Interviewer: How does an antibody grip a surface where acidic side chains lie among aromatic rings and exposed backbone? That is the problem posed by this site on a bacterial Imm33 domain-containing immunity protein.

The target sequence is: MNKKFKLSADEIGPVATGFGSCFASDHITVEGRKVGFMYREAPDNELDSGWRFLSGLETQEYLDNPDHLSIYDVNTIANYDASIAKHLTASVGSAFAKAENGEFIEEAAPSDPDA

The starting antibody Fv is: VH: EVQLVESGGGLVQPGGSLRLSCAASGFTLRYFGMNWVRQAPGKGLEWVGEIEFTLINPTTHYAESVKGRFTISRDDSKNSLYLQMNSLKTEDTAVYYCARDPGFLRFRRRKKPRADPWGQGTTVTVSS VL: DIVMTQTPLSLSVTPGQPASISCKSSQSLLSDSGLTGLNWVLQKPGQSPQRLIYEVSNRYSGVPDRFSGSGSGTDFTLKISRVEAEDVGVYYCMQTKSLYTFGQGTKLEIK

A model of the two together, with the target as the first chain:
Amino acid sequence: MNKKFKLSADEIGPVATGFGSCFASDHITVEGRKVGFMYREAPDNELDSGWRFLSGLETQEYLDNPDHLSIYDVNTIANYDASIAKHLTASVGSAFAKAENGEFIEEAAPSDPDA
Amino acid sequence: EVQLVESGGGLVQPGGSLRLSCAASGFTLRYFGMNWVRQAPGKGLEWVGEIEFTLINPTTHYAESVKGRFTISRDDSKNSLYLQMNSLKTEDTAVYYCARDPGFLRFRRRKKPRADPWGQGTTVTVSS
Amino acid sequence: DIVMTQTPLSLSVTPGQPASISCKSSQSLLSDSGLTGLNWVLQKPGQSPQRLIYEVSNRYSGVPDRFSGSGSGTDFTLKISRVEAEDVGVYYCMQTKSLYTFGQGTKLEIK
């Protein structure tokens, strides 16, 4: 299945390189929405930064469909929303929600009830 | 550990109001959809309503039998869920439970989930 | 609303024997995400409900492997391979595809 990304490869420049890979929802890369929530969980592998990026408008039903999320370079998501860049060094277990003024505010990360 | 504790039940006359609380511990409530479920004496389980998971402006849905009379809300600072019950009828008599949805990127779950407990329930009796 | 119909409504089983409970939905529980929102819940006498099975066939952690779920579309089954005394109670199927609905419950008793 081919997605129609809002930014082409030619439009991706170096904004936040060297952080590895991440997950992001199609709200960001296909619909072009800004990141509204970002959290860092334990990496799946050595390439995975652990970062997960959402618009904050996704319903549970939307997120239950794995086709609505994909793996990207963190730099790619930073091209969609550069405001994530200053938070990318935060440790595993960090979470940030974007306030109405556009600034990310740290909050408690999602709990894993199975940990 | 995950725990849910319901409270606020009691005896109320038809047409009255009551507010139930569900205190959550062991998890951050705002990252999960939550439900109210009730059980009338000697009857089966009946869904009452939900607050869906979304991070911004979560929506609520209700069973037809309570729509317009019941309101679900939550207070993230207290990690608590509420059920405001207005215009109560005798058929609302039941034990009320709150229950958590598995929620939040469940396709990415790394471990087999533990069976979340339901709370102990809180009893609402509507009689004249 | 999606109607959930359980059969039988009551079972009496000798310890060590198998038990089987059927649950049928009025419409397919397969969602666009590829998940099938069919779950099983047990309420033991005098207790709150407890979760057994999610997404048709997946046991929650701590649920004994003598419990198994199967089915697709509109037809689902919970099986207990060897019933034990602690398995007594009322079993409910529950759909989560469109809001929530419970079956009527199946009361399991030991002979």
């Amino acid at each position: 299945m081919n997605k129609k990304f809002k930014l082409s490869a030619d439009e991706i420049g170096p904004v936040a390189t060297g952080f590895g890979s991440c997950f992001a929802s199609d709200h960001i890369t296909v619909e072009g929405r800004k990141v509204g929530f970002m959290y860092r969980e334990a990496p799946d592998n050595e390439l995975d930064s652990g970062w997960r990026f959402l618009s904050g408008l996704e319903t549970q039903e939307y997120l239950d469909n794995p086709d609505h999320l994909s793996i990207y370079d963190v730099n790619t998501i930073a091209n969609y929303d550069a405001s994530i860049a200053k938070h990318l060094t935060a440790s595993v277990g960090s979470a940030f929600a974007k306030a109405e003024n556009g600034e990310f505010i740290e909050e408690a990360a999602p709990s894993d009830p199975d940990a | 550990e995950v725990q849910l504790v319901e409270s606020g039940g009691g005896l109320v006359q038809p047409g009255g109001s009551l507010r139930l609380s569900c205190a959550a511990s062991g998890f951050t409530l705002r990252y999960f959809g939550m439900n109210w479920v009730r059980q009338a004496p000697g009857k089966g389980l009946e869904w009452v309503g939900e607050i869906e998971f979304t991070l911004i402006n979560p929506t609520t849905h209700y069973a037809e039998s309570v729509k317009g009379r019941f309101t679900i809300s939550r207070d993230d600072s207290k990690n608590s869920l509420y059920l405001q019950m207005n215009s109560l009828k005798t058929e609302d008599t039941a034990v009320y439970y709150c229950a958590r949805d598995p929620g939040f990127l469940r396709f990415r779950r790394r471990k087999k989930p533990r069976a979340d407990p339901w709370g102990q329930g809180t009893t609402v009796t509507v009689s004249s | 609303d999606i109607v959930m119909t359980q059969t039988p409504l009551s079972l009496s089983v000798t310890p060590g024997q198998p038990a089987s409970i059927s649950c049928k939905s009025s419409q397919s529980l397969l969602s666009d995400s590829g998940l099938t929102g069919l779950n099983w819940v047990l309420q033991k006498p005098g207790q709150s409900p407890q979760r057994l099975i999610y997404e048709v066939s997946n046991r929650y952690s701590g649920v004994p492997d003598r419990f198994s779920g199967s089915g697709s579309g509109t037809d689902f089954t919970l099986k207990i391979s060897r019933v034990e005394a602690e398995d007594v109670g009322v079993y409910y199927c529950m759909q989560t595809k469109s809001l929530y609905t419970f079956g009527q419950g199946t009361k399991l008793e030991i002979k």

Designer: It has to compensate for the water it strips from polar groups while fitting the nonpolar patches. Every structure and binding effect here comes from a computer model's prediction, not from measurement. Antibody residues are marked VH or VL and numbered sequentially along each chain; all others are the target's.

Interviewer: With the start as our reference, what do VH Gly103→His and VH Arg106→Tyr do together in CDR-H3?

Designer: The modelled interface deteriorates sharply. VH Arg106 forms a salt bridge with Asp64, whereas tyrosine only grazes Gln60 and Leu63. The histidine presses against Gln60, the pose shifts, and VH Phe104 loses Tyr39 and Leu54, although VH Phe107 gains contacts. Lost charge, added bulk or both could be responsible.

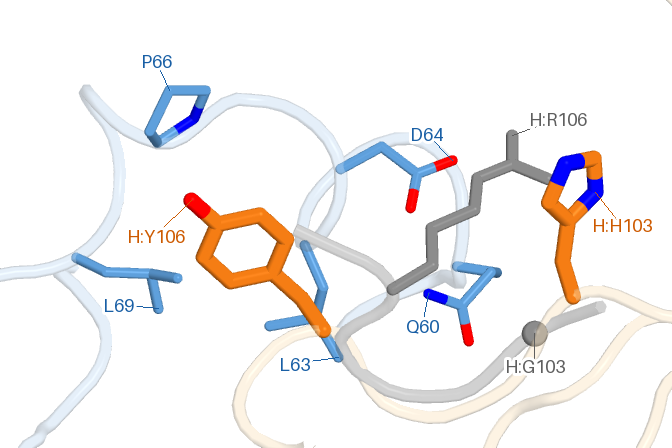
VH Arg106→Tyr and VH Gly103→His, with old side chains gray, new ones orange, and target Gln60, Leu63 and Asp64 blue. Each close-up shows one of several predicted models, with close polar atoms joined by dashes; a bond that most other predictions lack is treated as absent in the text.

Interviewer: What about VH Tyr31→Ser with VH Pro113→Asn?

Designer: That pair is predicted to be very harmful. In the reference, VH Tyr31 of CDR-H1 lies against Phe37 and the Ala108 to Pro110 stretch, hydrogen bonding to Glu107 and the Ala108 backbone. VH Pro113 of CDR-H3 touches Asp114. Serine probably cannot span the tyrosine's site, but the variant cannot be placed reliably, and neither mutation is isolated.

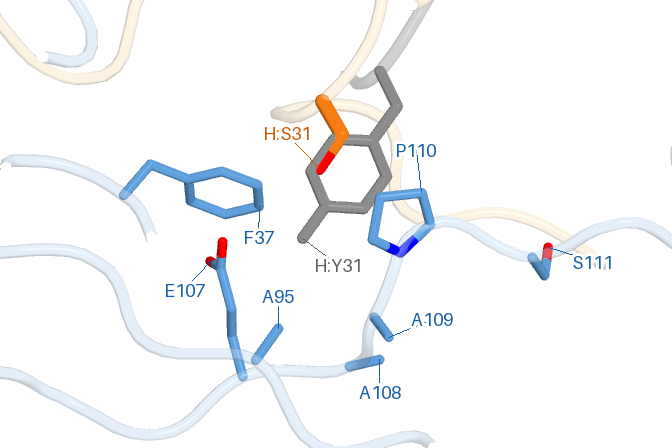
VH Tyr31→Ser beside target Phe37 and Glu107 through Ser111.

Interviewer: And VH Phe53→Asn with VL Asp32→Tyr?

Designer: This variant comes out far behind in the prediction. VH Phe53 of CDR-H2 rests on Gln60 and Leu63, while VL Asp32 of CDR-L1 just brushes Asn65. Losing the ring's nonpolar cover is a plausible cause, though the variant's binding geometry is too uncertain to tell.

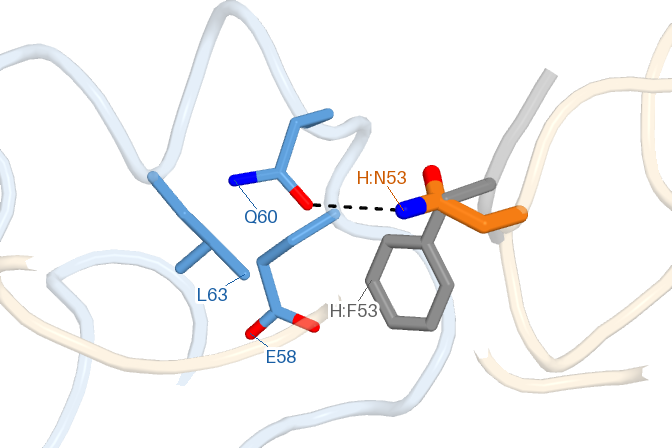
VH Phe53→Asn near target Glu58, Gln60 and Leu63.

Interviewer: How does VL Gly37→Arg fare in CDR-L1?

Designer: The modelled interface improves, and this becomes the reference. Glycine has no stable contact, but arginine forms salt bridges with Glu61 and Asp64 on a target helix. VL Ser31 and the backbones of VL Asp32 and VL Ser33 also gain hydrogen bonds to Glu61, suggesting that the charge pairing settles the whole loop.

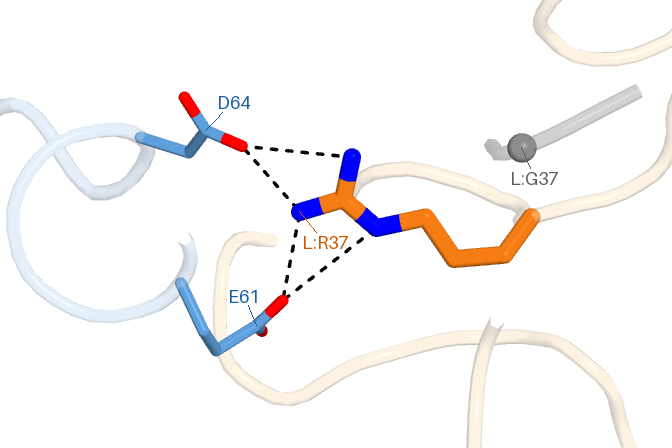
VL Gly37→Arg with target Glu61 and Asp64.

Interviewer: What follows from VH Leu55→Gly plus VL Asp32→Leu?

Designer: The prediction puts it far behind. VH Leu55 of CDR-H2 nestles against Phe37 and Gly56 and shares a backbone hydrogen bond with Gly56; the VL Asp32 backbone bonds to Glu61. Glycine removes a nonpolar side chain and may loosen its loop, but no trustworthy pose emerges, and the VL mutation may contribute.

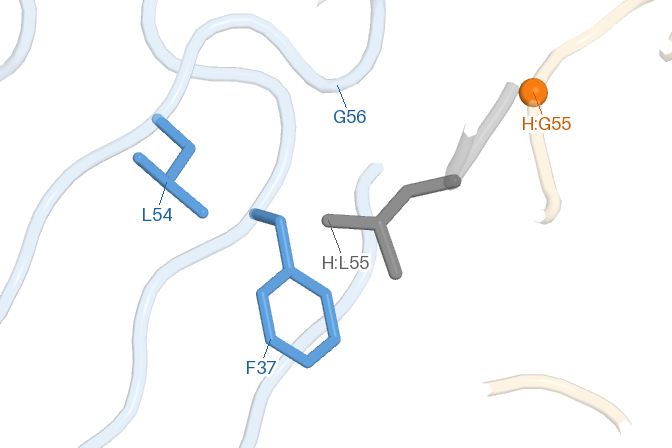
VH Leu55→Gly, laid onto the earlier design's pose, with target Phe37, Leu54 and Gly56.

Interviewer: And next door, VH Ile56→His?

Designer: It is predicted to be harmful. Histidine keeps the backbone bond to Gly56 but trades contact with Leu57 for contact and a hydrogen bond with Gly36. The new polar interaction apparently does not repay the lost hydrophobic one.

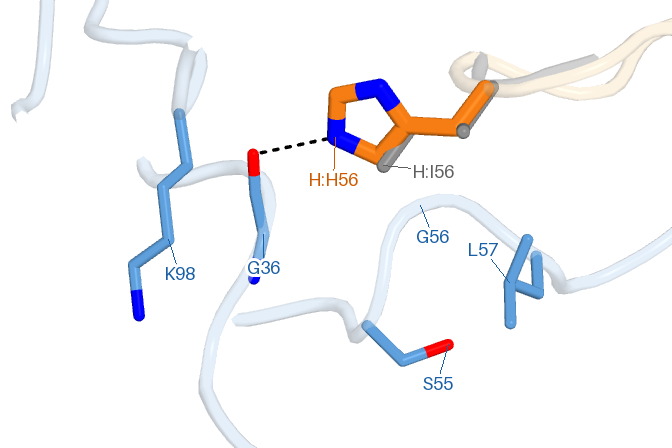
VH Ile56→His among target Gly36, Gly56 and Leu57.

Interviewer: What happens with VH Arg100→Phe and VH Leu105→Trp in CDR-H3?

Designer: The modelled interface deteriorates. Phenylalanine gives up the arginine's faint contact with target Pro113. Tryptophan keeps the leucine's contact with Tyr39 and reaches Pro110, but VH Phe104 loses Pro110 and VH Lys111 loses its packing against Ala115. The larger ring may compete with its neighbour, though either mutation could be at fault.

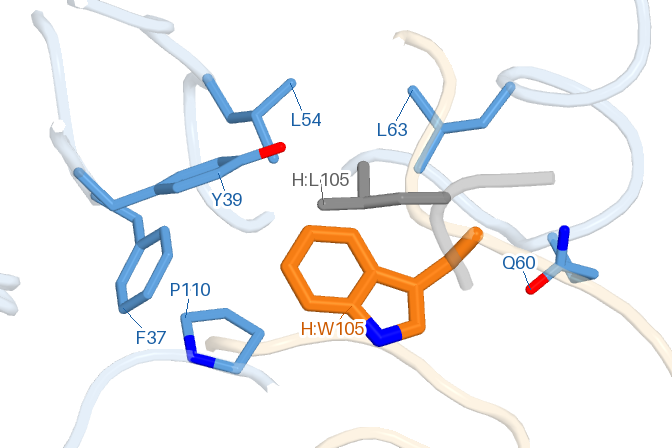
VH Leu105→Trp near target Phe37, Tyr39 and Pro110.

Interviewer: How about VH Tyr31→Val with VH Thr54→Asn?

Designer: They come out behind in the prediction. Valine retains only Pro110, losing Phe37, Ala109 and the tyrosine's hydrogen bonds. In CDR-H2, asparagine loses the threonine's contact with Thr59. As with serine, a small residue seems a poor substitute for VH Tyr31, but both variants carry a second mutation.

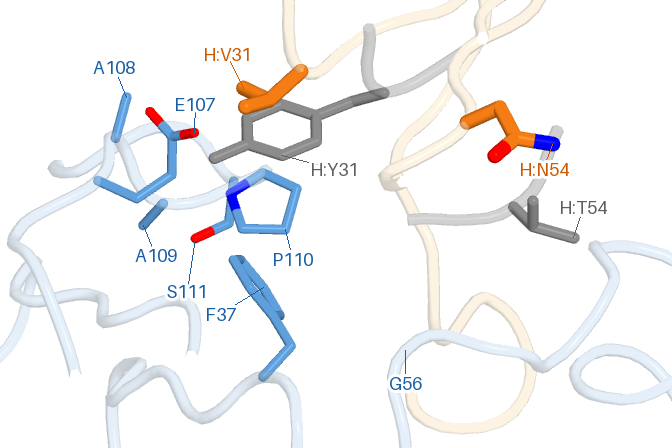
VH Tyr31→Val and VH Thr54→Asn with target Phe37, Gly56, Glu107 and Pro110.

Interviewer: What does VH Pro113→Arg do?

Designer: It is predicted to be harmless but no real help, so the reference stays. Arginine lies against Asp114 as proline does, without forming a salt bridge. Elsewhere, VH Phe32 gains target Pro113 while VH Lys111 loses packing against Ala115. Being near an acid does not guarantee pairing with it.

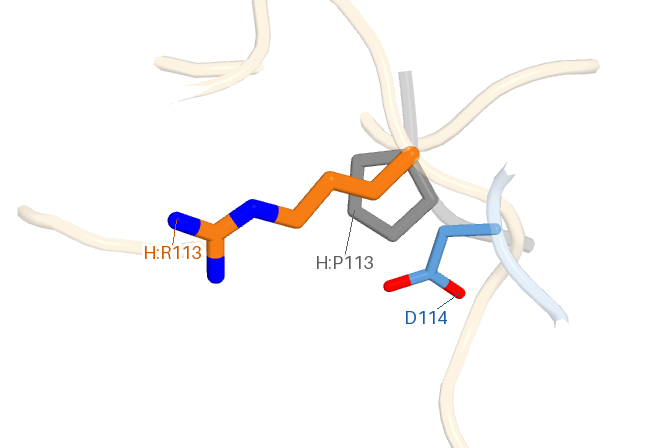
VH Pro113→Arg beside target Asp114.

Interviewer: And VL Arg37→Ser?

Designer: Here the modelled interface deteriorates. The salt bridges to Glu61 and Asp64 vanish, along with the neighbouring loop residues' hydrogen bonds to Glu61. Serine, like glycine, is short and uncharged, which supports the idea that arginine's reach and charge hold this network together.

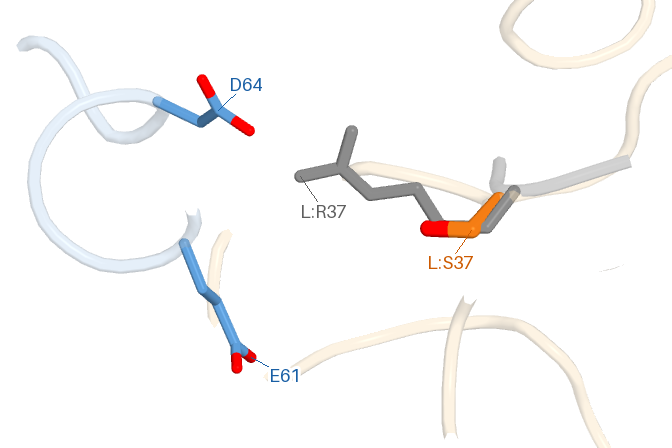
VL Arg37→Ser with target Glu61 and Asp64.

Interviewer: In the same loop, what about VL Leu35→Gly?

Designer: That mutation is predicted to be harmful. Leucine leans on Asp64, and glycine makes no lasting contact. Even a charged residue seems to offer useful surface for packing.

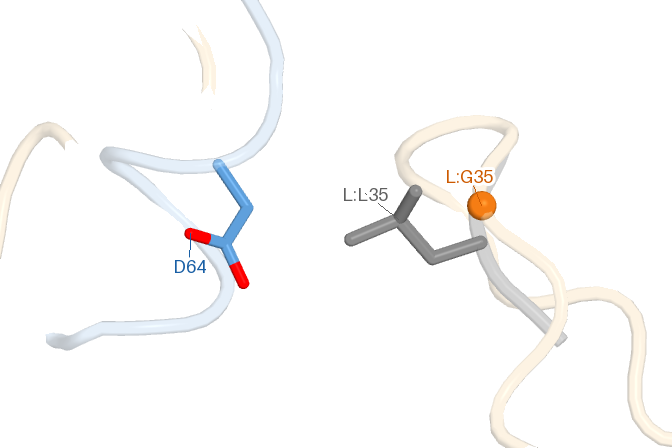
VL Leu35→Gly beside target Asp64.

Interviewer: Where do VH Lys111→Asn and VL Ser31→Thr leave things?

Designer: About level in the prediction, and neither is carried forward. In CDR-H3, asparagine swaps the lysine's contacts with Ala115 for a hydrogen bond to Asp112 and contact with Asp114. Threonine keeps the serine's bond to Glu61 and adds packing there. Some contacts appear elsewhere, while VL Asp32 loses its bond to Glu61, so gains and losses may cancel.

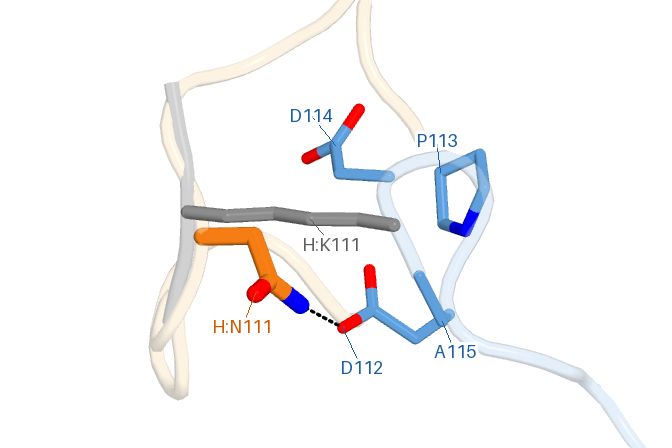
VH Lys111→Asn along target Asp112 through Ala115.

Interviewer: What is the effect of VH Arg30→Gln in CDR-H1?

Designer: It comes out behind in the prediction. The salt bridge with Glu107 dwindles to a glancing touch. Glutamine is polar but neutral, and a new hydrogen bond from VH Thr28 to the Ala109 backbone apparently cannot make up for the charge.

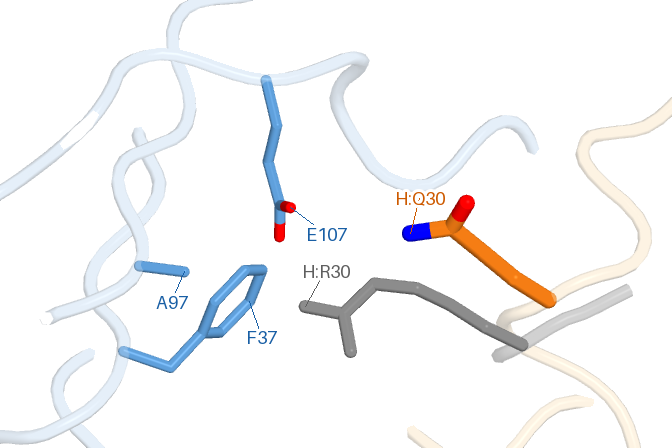
VH Arg30→Gln near target Phe37, Ala97 and Glu107.

Interviewer: And nearby, VH Thr28→Ile?

Designer: It is predicted to be helpful, and joins VL Arg37 in the new reference. Threonine has no consistent contact in the previous reference, whereas isoleucine sits against Ala108. A larger, nonpolar side chain probably suits that small hydrophobic surface.

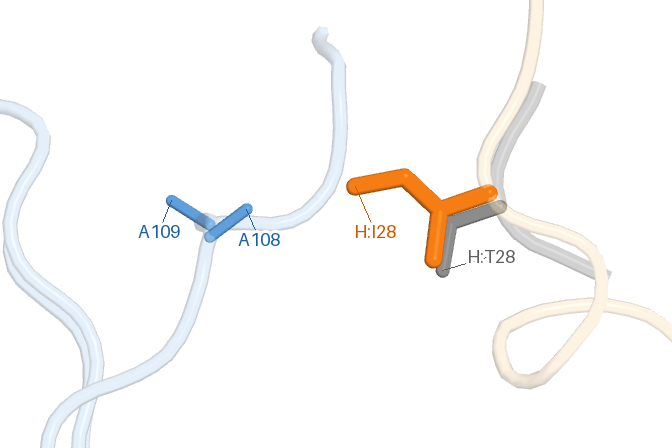
VH Thr28→Ile beside target Ala108 and Ala109.

Interviewer: What about VH Thr54→Val together with VH Asp116→Pro?

Designer: The modelled interface improves, and both are kept. Valine has a methyl in place of threonine's hydroxyl, and touches Leu57 as well as Thr59. In CDR-H3, proline only skims Asp114, replacing an aspartate with no stable contact. VH Arg100 gains a salt bridge to Asp114, and VH Phe27 and VH Phe32 meet target Pro113, though VH Arg106 leaves Gln60. Removing a negative charge may let the acidic tail settle closer, but the credit cannot be divided between the mutations.

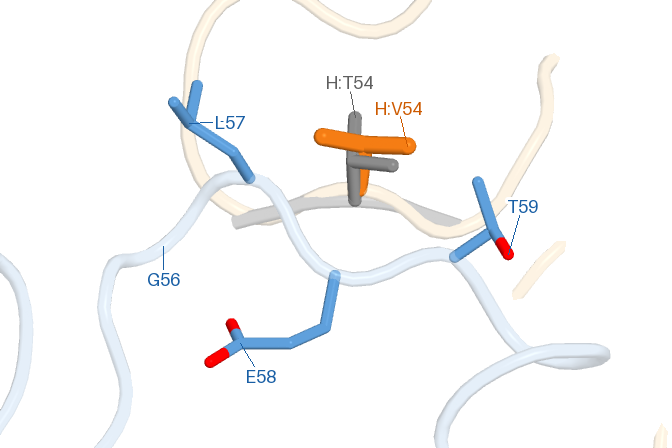
VH Thr54→Val along target Gly56 through Thr59.

Interviewer: Which design is best overall?

Designer: That last variant, which carries VH Thr28→Ile, VH Thr54→Val, VH Asp116→Pro and VL Gly37→Arg. It comes out far ahead of the start in the prediction, with a confidently modelled interface.

Its sequence is: VH: EVQLVESGGGLVQPGGSLRLSCAASGFILRYFGMNWVRQAPGKGLEWVGEIEFVLINPTTHYAESVKGRFTISRDDSKNSLYLQMNSLKTEDTAVYYCARDPGFLRFRRRKKPRAPPWGQGTTVTVSS VL: DIVMTQTPLSLSVTPGQPASISCKSSQSLLSDSGLTRLNWVLQKPGQSPQRLIYEVSNRYSGVPDRFSGSGSGTDFTLKISRVEAEDVGVYYCMQTKSLYTFGQGTKLEIK

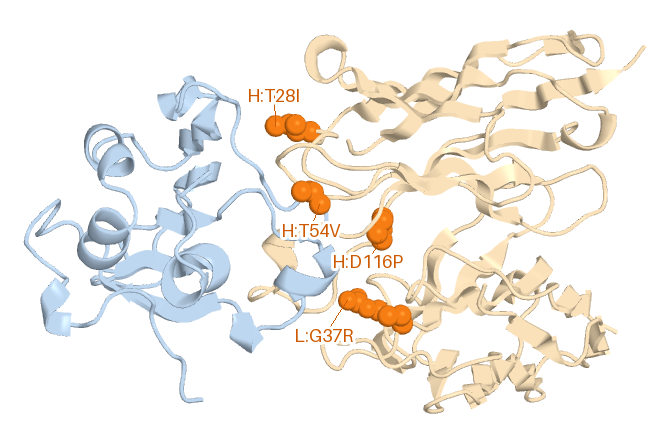
The whole final complex, with the target pale blue, the binder pale orange, and side chains that differ from the start as orange spheres.

Interviewer: So what does this target want from a binder?

Designer: The predictions favor arginines that reach particular acids: VL Arg37 for Glu61 and Asp64, VH Arg30 for Glu107, and probably VH Arg106 for Asp64. They also favor nonpolar side chains, with VH Ile28 on Ala108, VH Ile56 on Leu57 and VL Leu35 on Asp64. Paired mutations suggest, less firmly, keeping the aromatic VH Tyr31 and VH Phe53, the aliphatic VH Val54 and VH Leu55, and VH Pro116.

The predictions go against shrinking these anchors, neutralizing those arginines or trading hydrophobic contact for a polar group, and possibly against extra bulk at VH positions 103 and 105. Added positive charge that finds no salt bridge, as at VH position 113, brings no predicted gain.